Our target was a DUF2314 domain-containing protein from Vibrio. Its binding site combined hydrophobic strands, acidic side chains and a neighboring helical patch.

Here is the target: MKYWLLLLVSILHSGLSFSGDEVKSNPVLSNDLLWQRTIIEAKASIGSFRDLLSKPELASSFALVKVYFPEQGAYLWFMVVDVDSKSFVVQAFETLPQLGHIVVGEAYSVSDEDIVDWSLNNSGSMYGGFSMRYIRDQKTKDEQDKYDQYVGVKEWMPLP

And here is the starting design, a 63-residue minibinder with three helices: MTREEIIEAYRELFDELYEELQKNKEPPFSEEEAFRHGLPMQYPGGMEKFLEIHEKVEKKAKE

Structure prediction before any mutation:
């Protein structure tokens, strides 16, 4: 495909602007304020994610963004391939049956507005991952150890 | 590597891994948790498998 930039994700996002301060009206987490805070804080810190991506010592890190698809009520993580001023070029490494327009191996352009989480894993040192930390916090110590192995984390770095 | 070269390097590897993971779905999370929080947490071996792919592509890029 010559044109790997697709704007369908931004079109499927409600099309109206969500400000970062409208978390209380977000239909995804109307009854879970802690989950909503993960989205607010992730969106508020996208600049920190860009700063981390620009550091030479983190250049080999595995960098992800999470996108919400409101029509399907689904989240999906994408690998970051490149960074633009107000968007990211991302590549799908997985999909869901209800996300038939997302093809594994294909690249897309995702605007900052569509991102609900970000993470950067540098050899087991995890930056970001706001929703990952929320999930982890709900677990017992033994469950947390299994969770950390599953997500490939040796150390959770301070959030920005 | 250029943006396009990176995309091509990962394209086939991600497709092969995804097909394999679909055959062995036993996530450590409930279906509801996985759906709410994203797909990487549904697959056995999770991020470990994707990190292996990342390292393979990085090695190839340095050649």
């Amino acid at each position: 495909m010559k044109y790997w930039l697709l704007l369908l994700v931004s079109i499927l996002h409600s099309g109206l602007s969500f400000s970062g301060d409208e978390v209380k009206s977000n239909p995804v987490l109307s009854n879970d304020l802690l989950w909503q805070r993960t989205i607010i804080e992730a969106k508020a810190s996208i600049g920190s994610f860009r700063d981390l991506l620009s550091k030479p010592e983190l250049a080999s890190s595995f960098a992800l963004v999470k996108v919400y698809f409101p029509e399907q009520g689904a989240y999906l993580w994408f690998m970051v391939v490149d960074v633009d001023s107000k968007s990211f070029v991302v590549q799908a490494f997985e999909t869901l049956p209800q996300l038939g327009h997302i093809v594994v191996g294909e690249a897309y352009s995702v605007s900052d507005e569509d991102i609900v989480d970000w993470s950067l894993n540098n050899s087991g040192s995890m930056y970001g991952g706001f929703s990952m930390r929320y999930i982890r916090d709900q677990k017992t110590k033994d469950e947390q150890d299994k969770y950390d192995q599953y997500v490939g984390v040796k150390e959770w770095m301070p959030l920005p | 590597m250029t943006r396009e070269e990176i995309i091509e390097a990962y394209r086939e590897l991600f497709d092969e891994l995804y097909e394999e993971l679909q055959k062995n779905k036993e996530p450590p999370f409930s279906e509801e948790e996985a759906f709410r929080h994203g797909l990487p947490m549904q697959y056995p071996g999770g991020m470990e498998k994707f990190l292996e792919i990342h390292e393979k592509v990085e090695k190839k890029a340095k050649e």

All structures and binding effects were computed, and would need confirming by experiment. Each variant was compared with the parent, meaning the best design so far.

## Variant 1

Swap in L51M, and the binder was predicted to bind much like the parent. In its third helix, Leu51 had rested on target Phe62, whereas methionine found no lasting partner. That contact seemed dispensable, but we kept leucine.

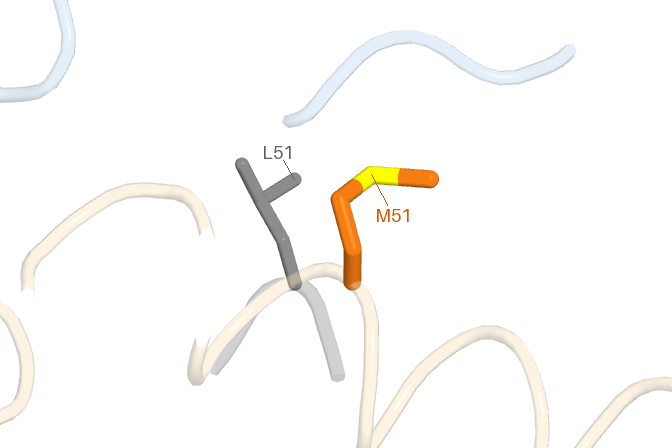
L51M, with the old binder overlaid on the new pose: old side chain gray, new orange, and no target residue (blue elsewhere) near enough to draw. These views use one predicted model apiece and draw its polar contacts as dashes; the text follows the consensus of the predictions, so the two can differ.

## Variant 2

With R3A+F14Y, predicted binding deteriorated sharply. In the binder's first helix, Arg3 had formed salt bridges with target Asp82 and Asp84, while Phe14 lay against target Met79, Gln91 and Phe93. Losing the charge or burying a hydroxyl could have hurt, but no reliable complex emerged to examine.

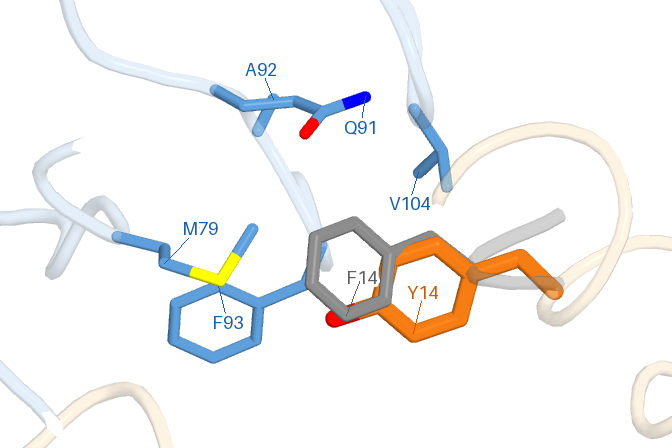
F14Y near target Met79, Gln91 and Phe93.

## Variant 3

So, R11N versus the parent: the variant was predicted to bind far more weakly. Arg11, in the binder's first helix, had touched target Gly105 and paired with Glu106. The variant's placement was uncertain, but short, neutral asparagine cannot make that salt bridge, a likely explanation.

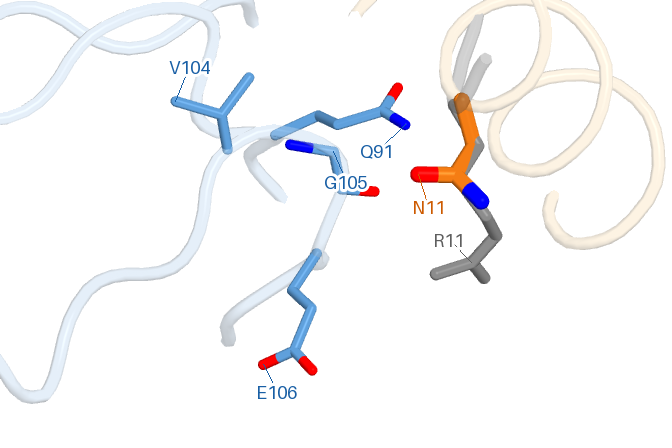
R11N near target Gly105 and Glu106.

## Variant 4

Swap in E4Q+Y10F, and we got a weaker predicted binder. On its first helix, Glu4 had only grazed target Trp4, and glutamine made no persistent contact. Phe10 still met target Met79, but binder Ile7 lost its packing against target Gln91, and binder Tyr18 let go of target Thr95. Perhaps the helix had shifted.

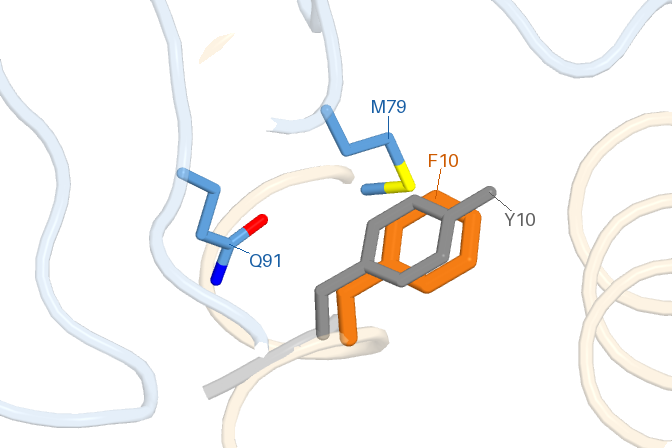
Y10F beside target Met79 and Gln91.

## Variant 5

With I7S+L39M, computed binding declined. The binder's first-helix Ile7 had nestled among target Val81, Gln91 and Ala107, while its loop residue Leu39 only skimmed the surface. Small, polar serine seemed the likelier culprit, though paired swaps and an uncertain structure left that open.

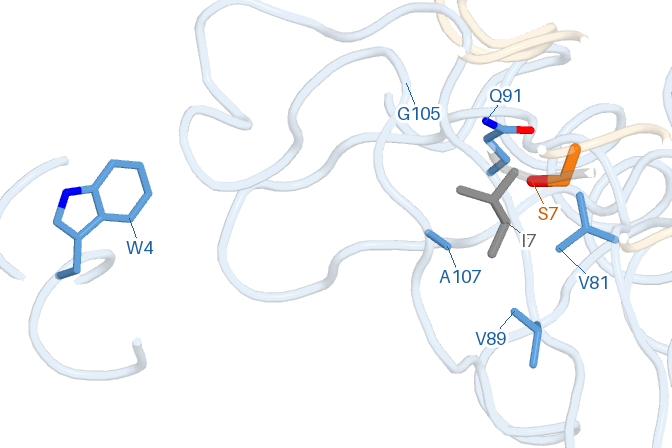
I7S among target Val81, Gln91 and Ala107.

## Variant 6

So, P28L+L39A versus the parent: the variant was predicted to bind tighter. Both positions lay in binder loops. Leu28 kept proline's contact with target Tyr150, and Ala39 settled against target Glu94 and Leu96, which leucine had merely brushed. The smaller side chain may have let the loop approach, although either swap could have helped. We carried both forward.

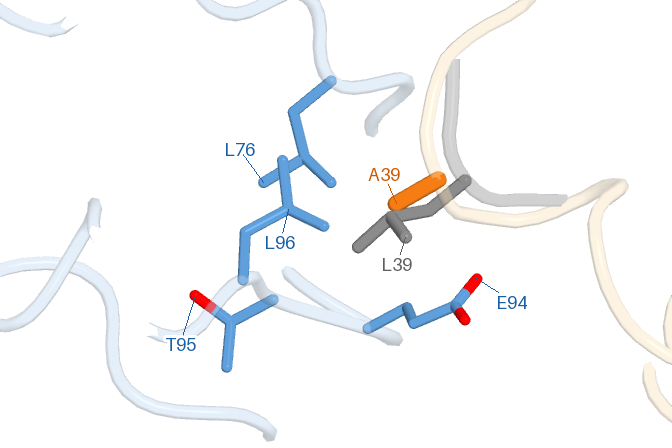
L39A near target Glu94 and Leu96.

## Variant 7

Swap in I7L+F35L, and the binder came out far weaker in the prediction. Its Leu7 kept target Val81 and the backbone hydrogen bond to Gln91, but no longer fitted against Gln91 or Ala107. In its second helix, Leu35 largely gave up phenylalanine's hold on target Gly73 and Tyr75. Both swaps preserved hydrophobicity, so shape probably mattered.

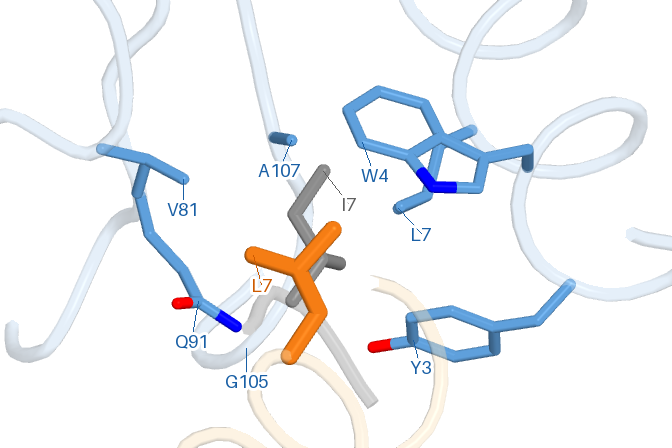
I7L near target Val81, Gln91 and Ala107.

## Variant 8

With R3S+F29V, modelled binding deteriorated. Binder Ser3 offered target Asp82 a hydrogen bond in place of arginine's salt bridges. In the binder's loop, Val29 lost phenylalanine's contacts with target Tyr147 and Tyr150. Lost charge, lost aromatic packing or both could explain it.

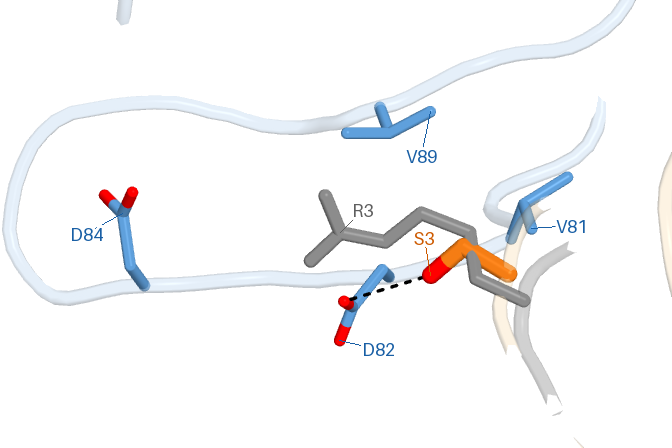
R3S near target Asp82, Asp84 and Val89.

## Variant 9

So, F35K+Y43F versus the parent: predicted binding was about the same, and the parent stayed. Binder Lys35 only grazed target Tyr75, and loop residue Phe43 lost the binder backbone hydrogen bond from that position to target Tyr150. The thinner contacts did not explain the tie.

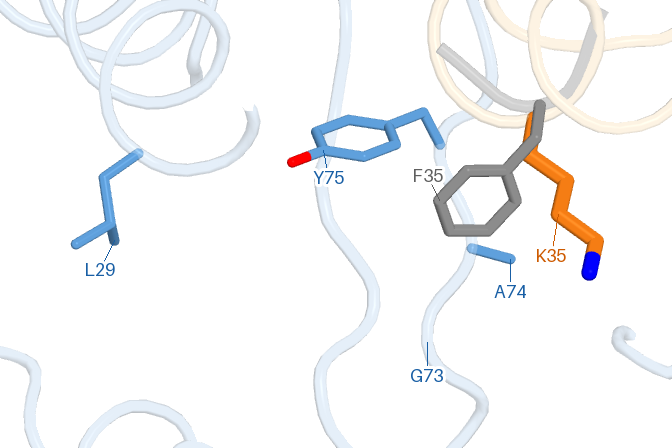
F35K near target Gly73, Ala74 and Tyr75.

## Variant 10

Swap in I6K, and we got a stronger predicted binder. This first-helix lysine leaned on target Val81, as isoleucine had. Meanwhile, binder Tyr10 gained target Gln91, and binder Pro40 lost target Phe93. Lysine's carbon chain may have preserved the packing while its charge suited the acidic neighborhood, although no new salt bridge appeared. This became the parent.

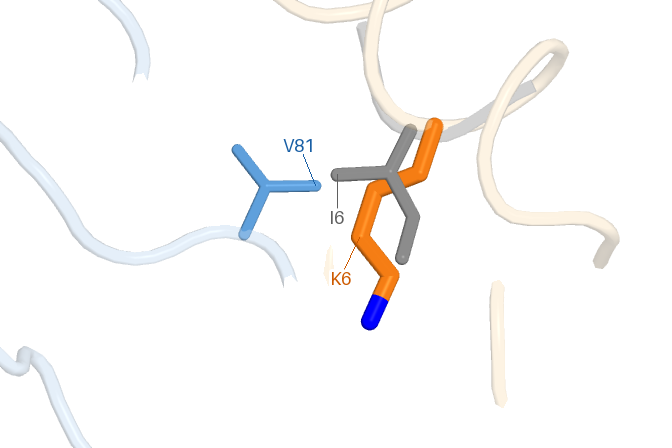
I6K beside target Val81.

## Variant 11

With F35Y+M41Y, computed binding held steady, so neither swap was kept. In the binder's loop, Tyr41 retained target Tyr150 and added Met132 and Val151, but binder Tyr35 loosened against target Gly73 and Tyr75. Gains and losses may have canceled.

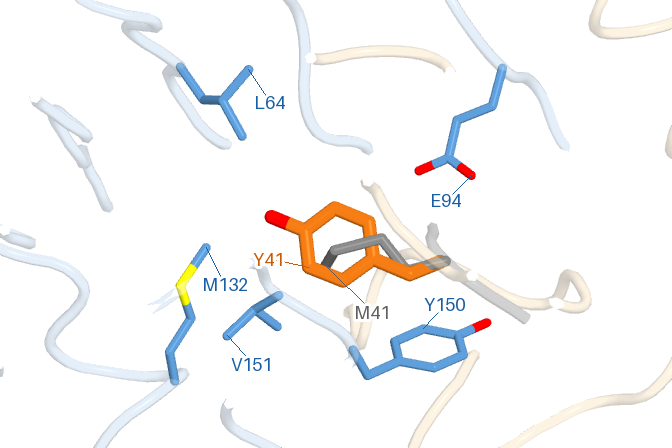
M41Y near target Met132, Tyr150 and Val151.

## Variant 12

So, Y18R+M47L versus the parent: the variant was expected to bind far more weakly. In the binder's first helix, Arg18 kept target Val104 but lost tyrosine's contacts with Glu94 and Thr95, including the hydrogen bond to the Thr95 backbone. In its third helix, Leu47 traded target Phe62 for Leu64. Losing either the flat ring or methionine's flexible reach could have been responsible.

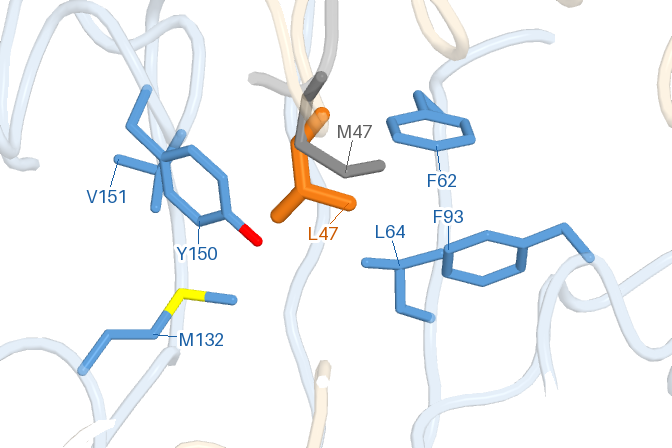
M47L near target Phe62, Leu64, Phe93 and Val151.

## Variant 13

Swap in R36F+M47Y, and the modelled binder ended up weaker. Its second-helix Phe36 made nonpolar contacts but gave up arginine's salt bridge to target Asp32 and hydrogen bond to Tyr134. Binder Tyr47 lost target Phe93 and a backbone hydrogen bond with Tyr150. The added rings apparently did not compensate.

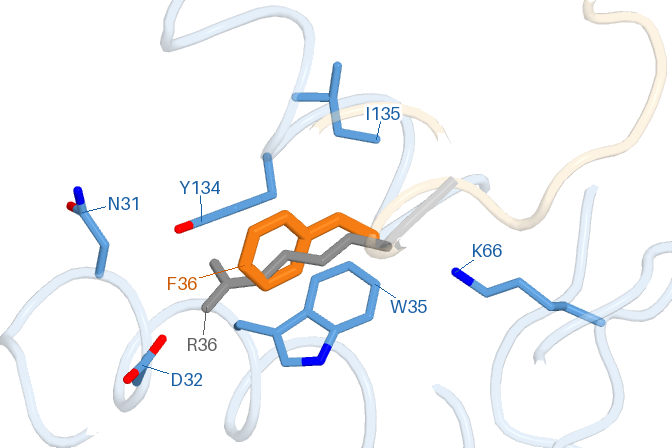
R36F near target Asp32, Trp35 and Tyr134.

## Variant 14

With I7S alone, predicted binding fell steeply. Binder Ser7 hydrogen-bonded to target Gln91 but lost isoleucine's packing against Val81, Gln91 and Ala107. Nearby, binder Arg3 and Lys6 lost contacts too, suggesting that isoleucine anchored this end of the helix.

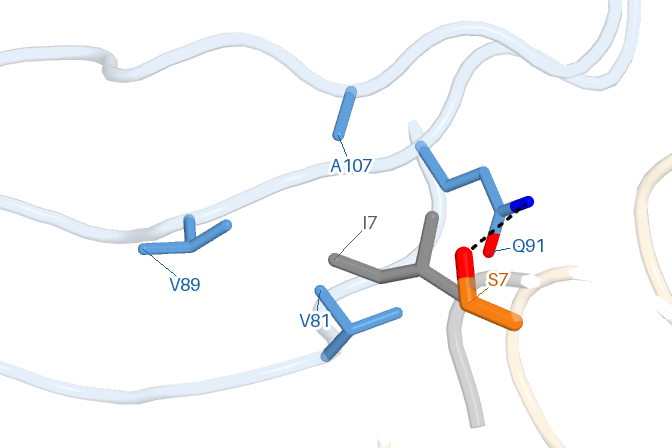
I7S near target Val81, Val89, Gln91 and Ala107.

## Variant 15

So, D15R versus the parent: they were predicted to bind about equally. On the binder's first helix, aspartate had hardly reached target Val104. Arginine hydrogen-bonded to that residue's backbone and formed a salt bridge with target Glu106. Competition from water may have offset these gains, and we kept the parent.

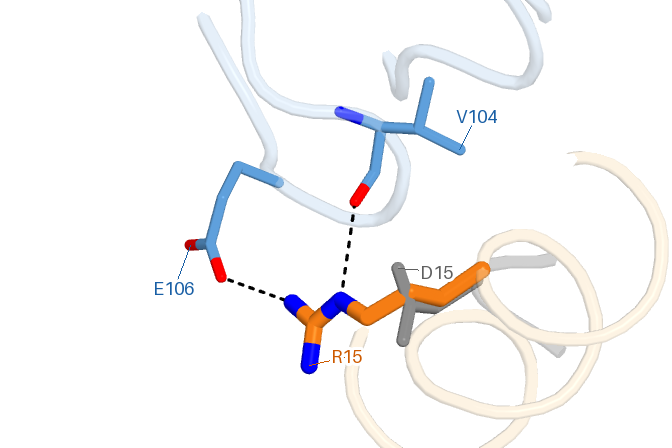
D15R beside target Val104 and Glu106.

## Variant 16

Swap in F14M+F50L, and the binder was predicted to be stronger. Its Met14 kept target Met79, Gln91 and Phe93 and added Gly105. Its third-helix Leu50 reached target Phe62 as well as Phe93. Elsewhere, binder Gln42 gained a backbone hydrogen bond to target Glu94, though binder Phe29 and Glu33 lost contacts. Aliphatic side chains may have fitted around target Phe93 more easily than rings. We kept the pair.

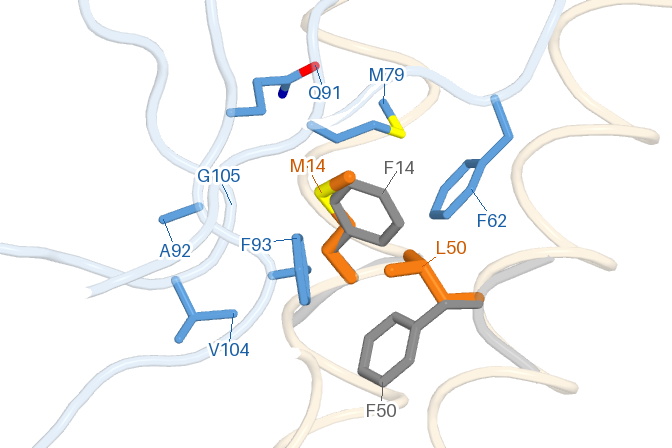
F14M+F50L around target Phe62, Met79, Phe93 and Gly105.

## What this target wants

The best design carried I6K+F14M+P28L+L39A+F50L and was predicted to bind far better than the start, with a confidently modelled interface.

Here is its sequence: MTREEKIEAYRELMDELYEELQKNKEPLFSEEEAFRHGAPMQYPGGMEKLLEIHEKVEKKAKE

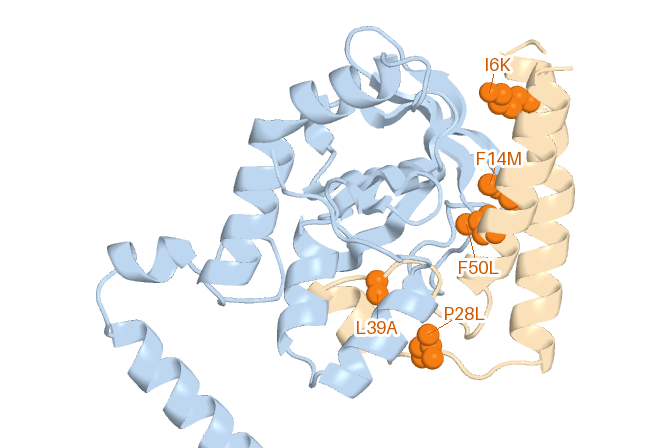
The final complex, with the target pale blue, the binder pale orange and side chains differing from the start as orange spheres.

So, what did the predictions favor? On the binder's first helix, the clearest cases were isoleucine at 7, against the target's strands, and arginine at 11, facing target Glu106. Paired swaps also supported binder Arg3 beside target Asp82 and Asp84, and binder Tyr18 against target Thr95. Lysine beat isoleucine at binder position 6.

Around target Phe62 and Phe93, the predictions favored nonaromatic hydrophobic side chains: binder Met14, Met47 and Leu50. In the binder's loops, they favored Leu28 with a small Ala39. All of these preferences came from paired swaps.

They argued against serine at binder position 7, possibly even leucine there, and against removing the positive charge at 11 or, less certainly, 3. And extra contacts alone, as at binder position 15, were no guarantee of better predicted binding.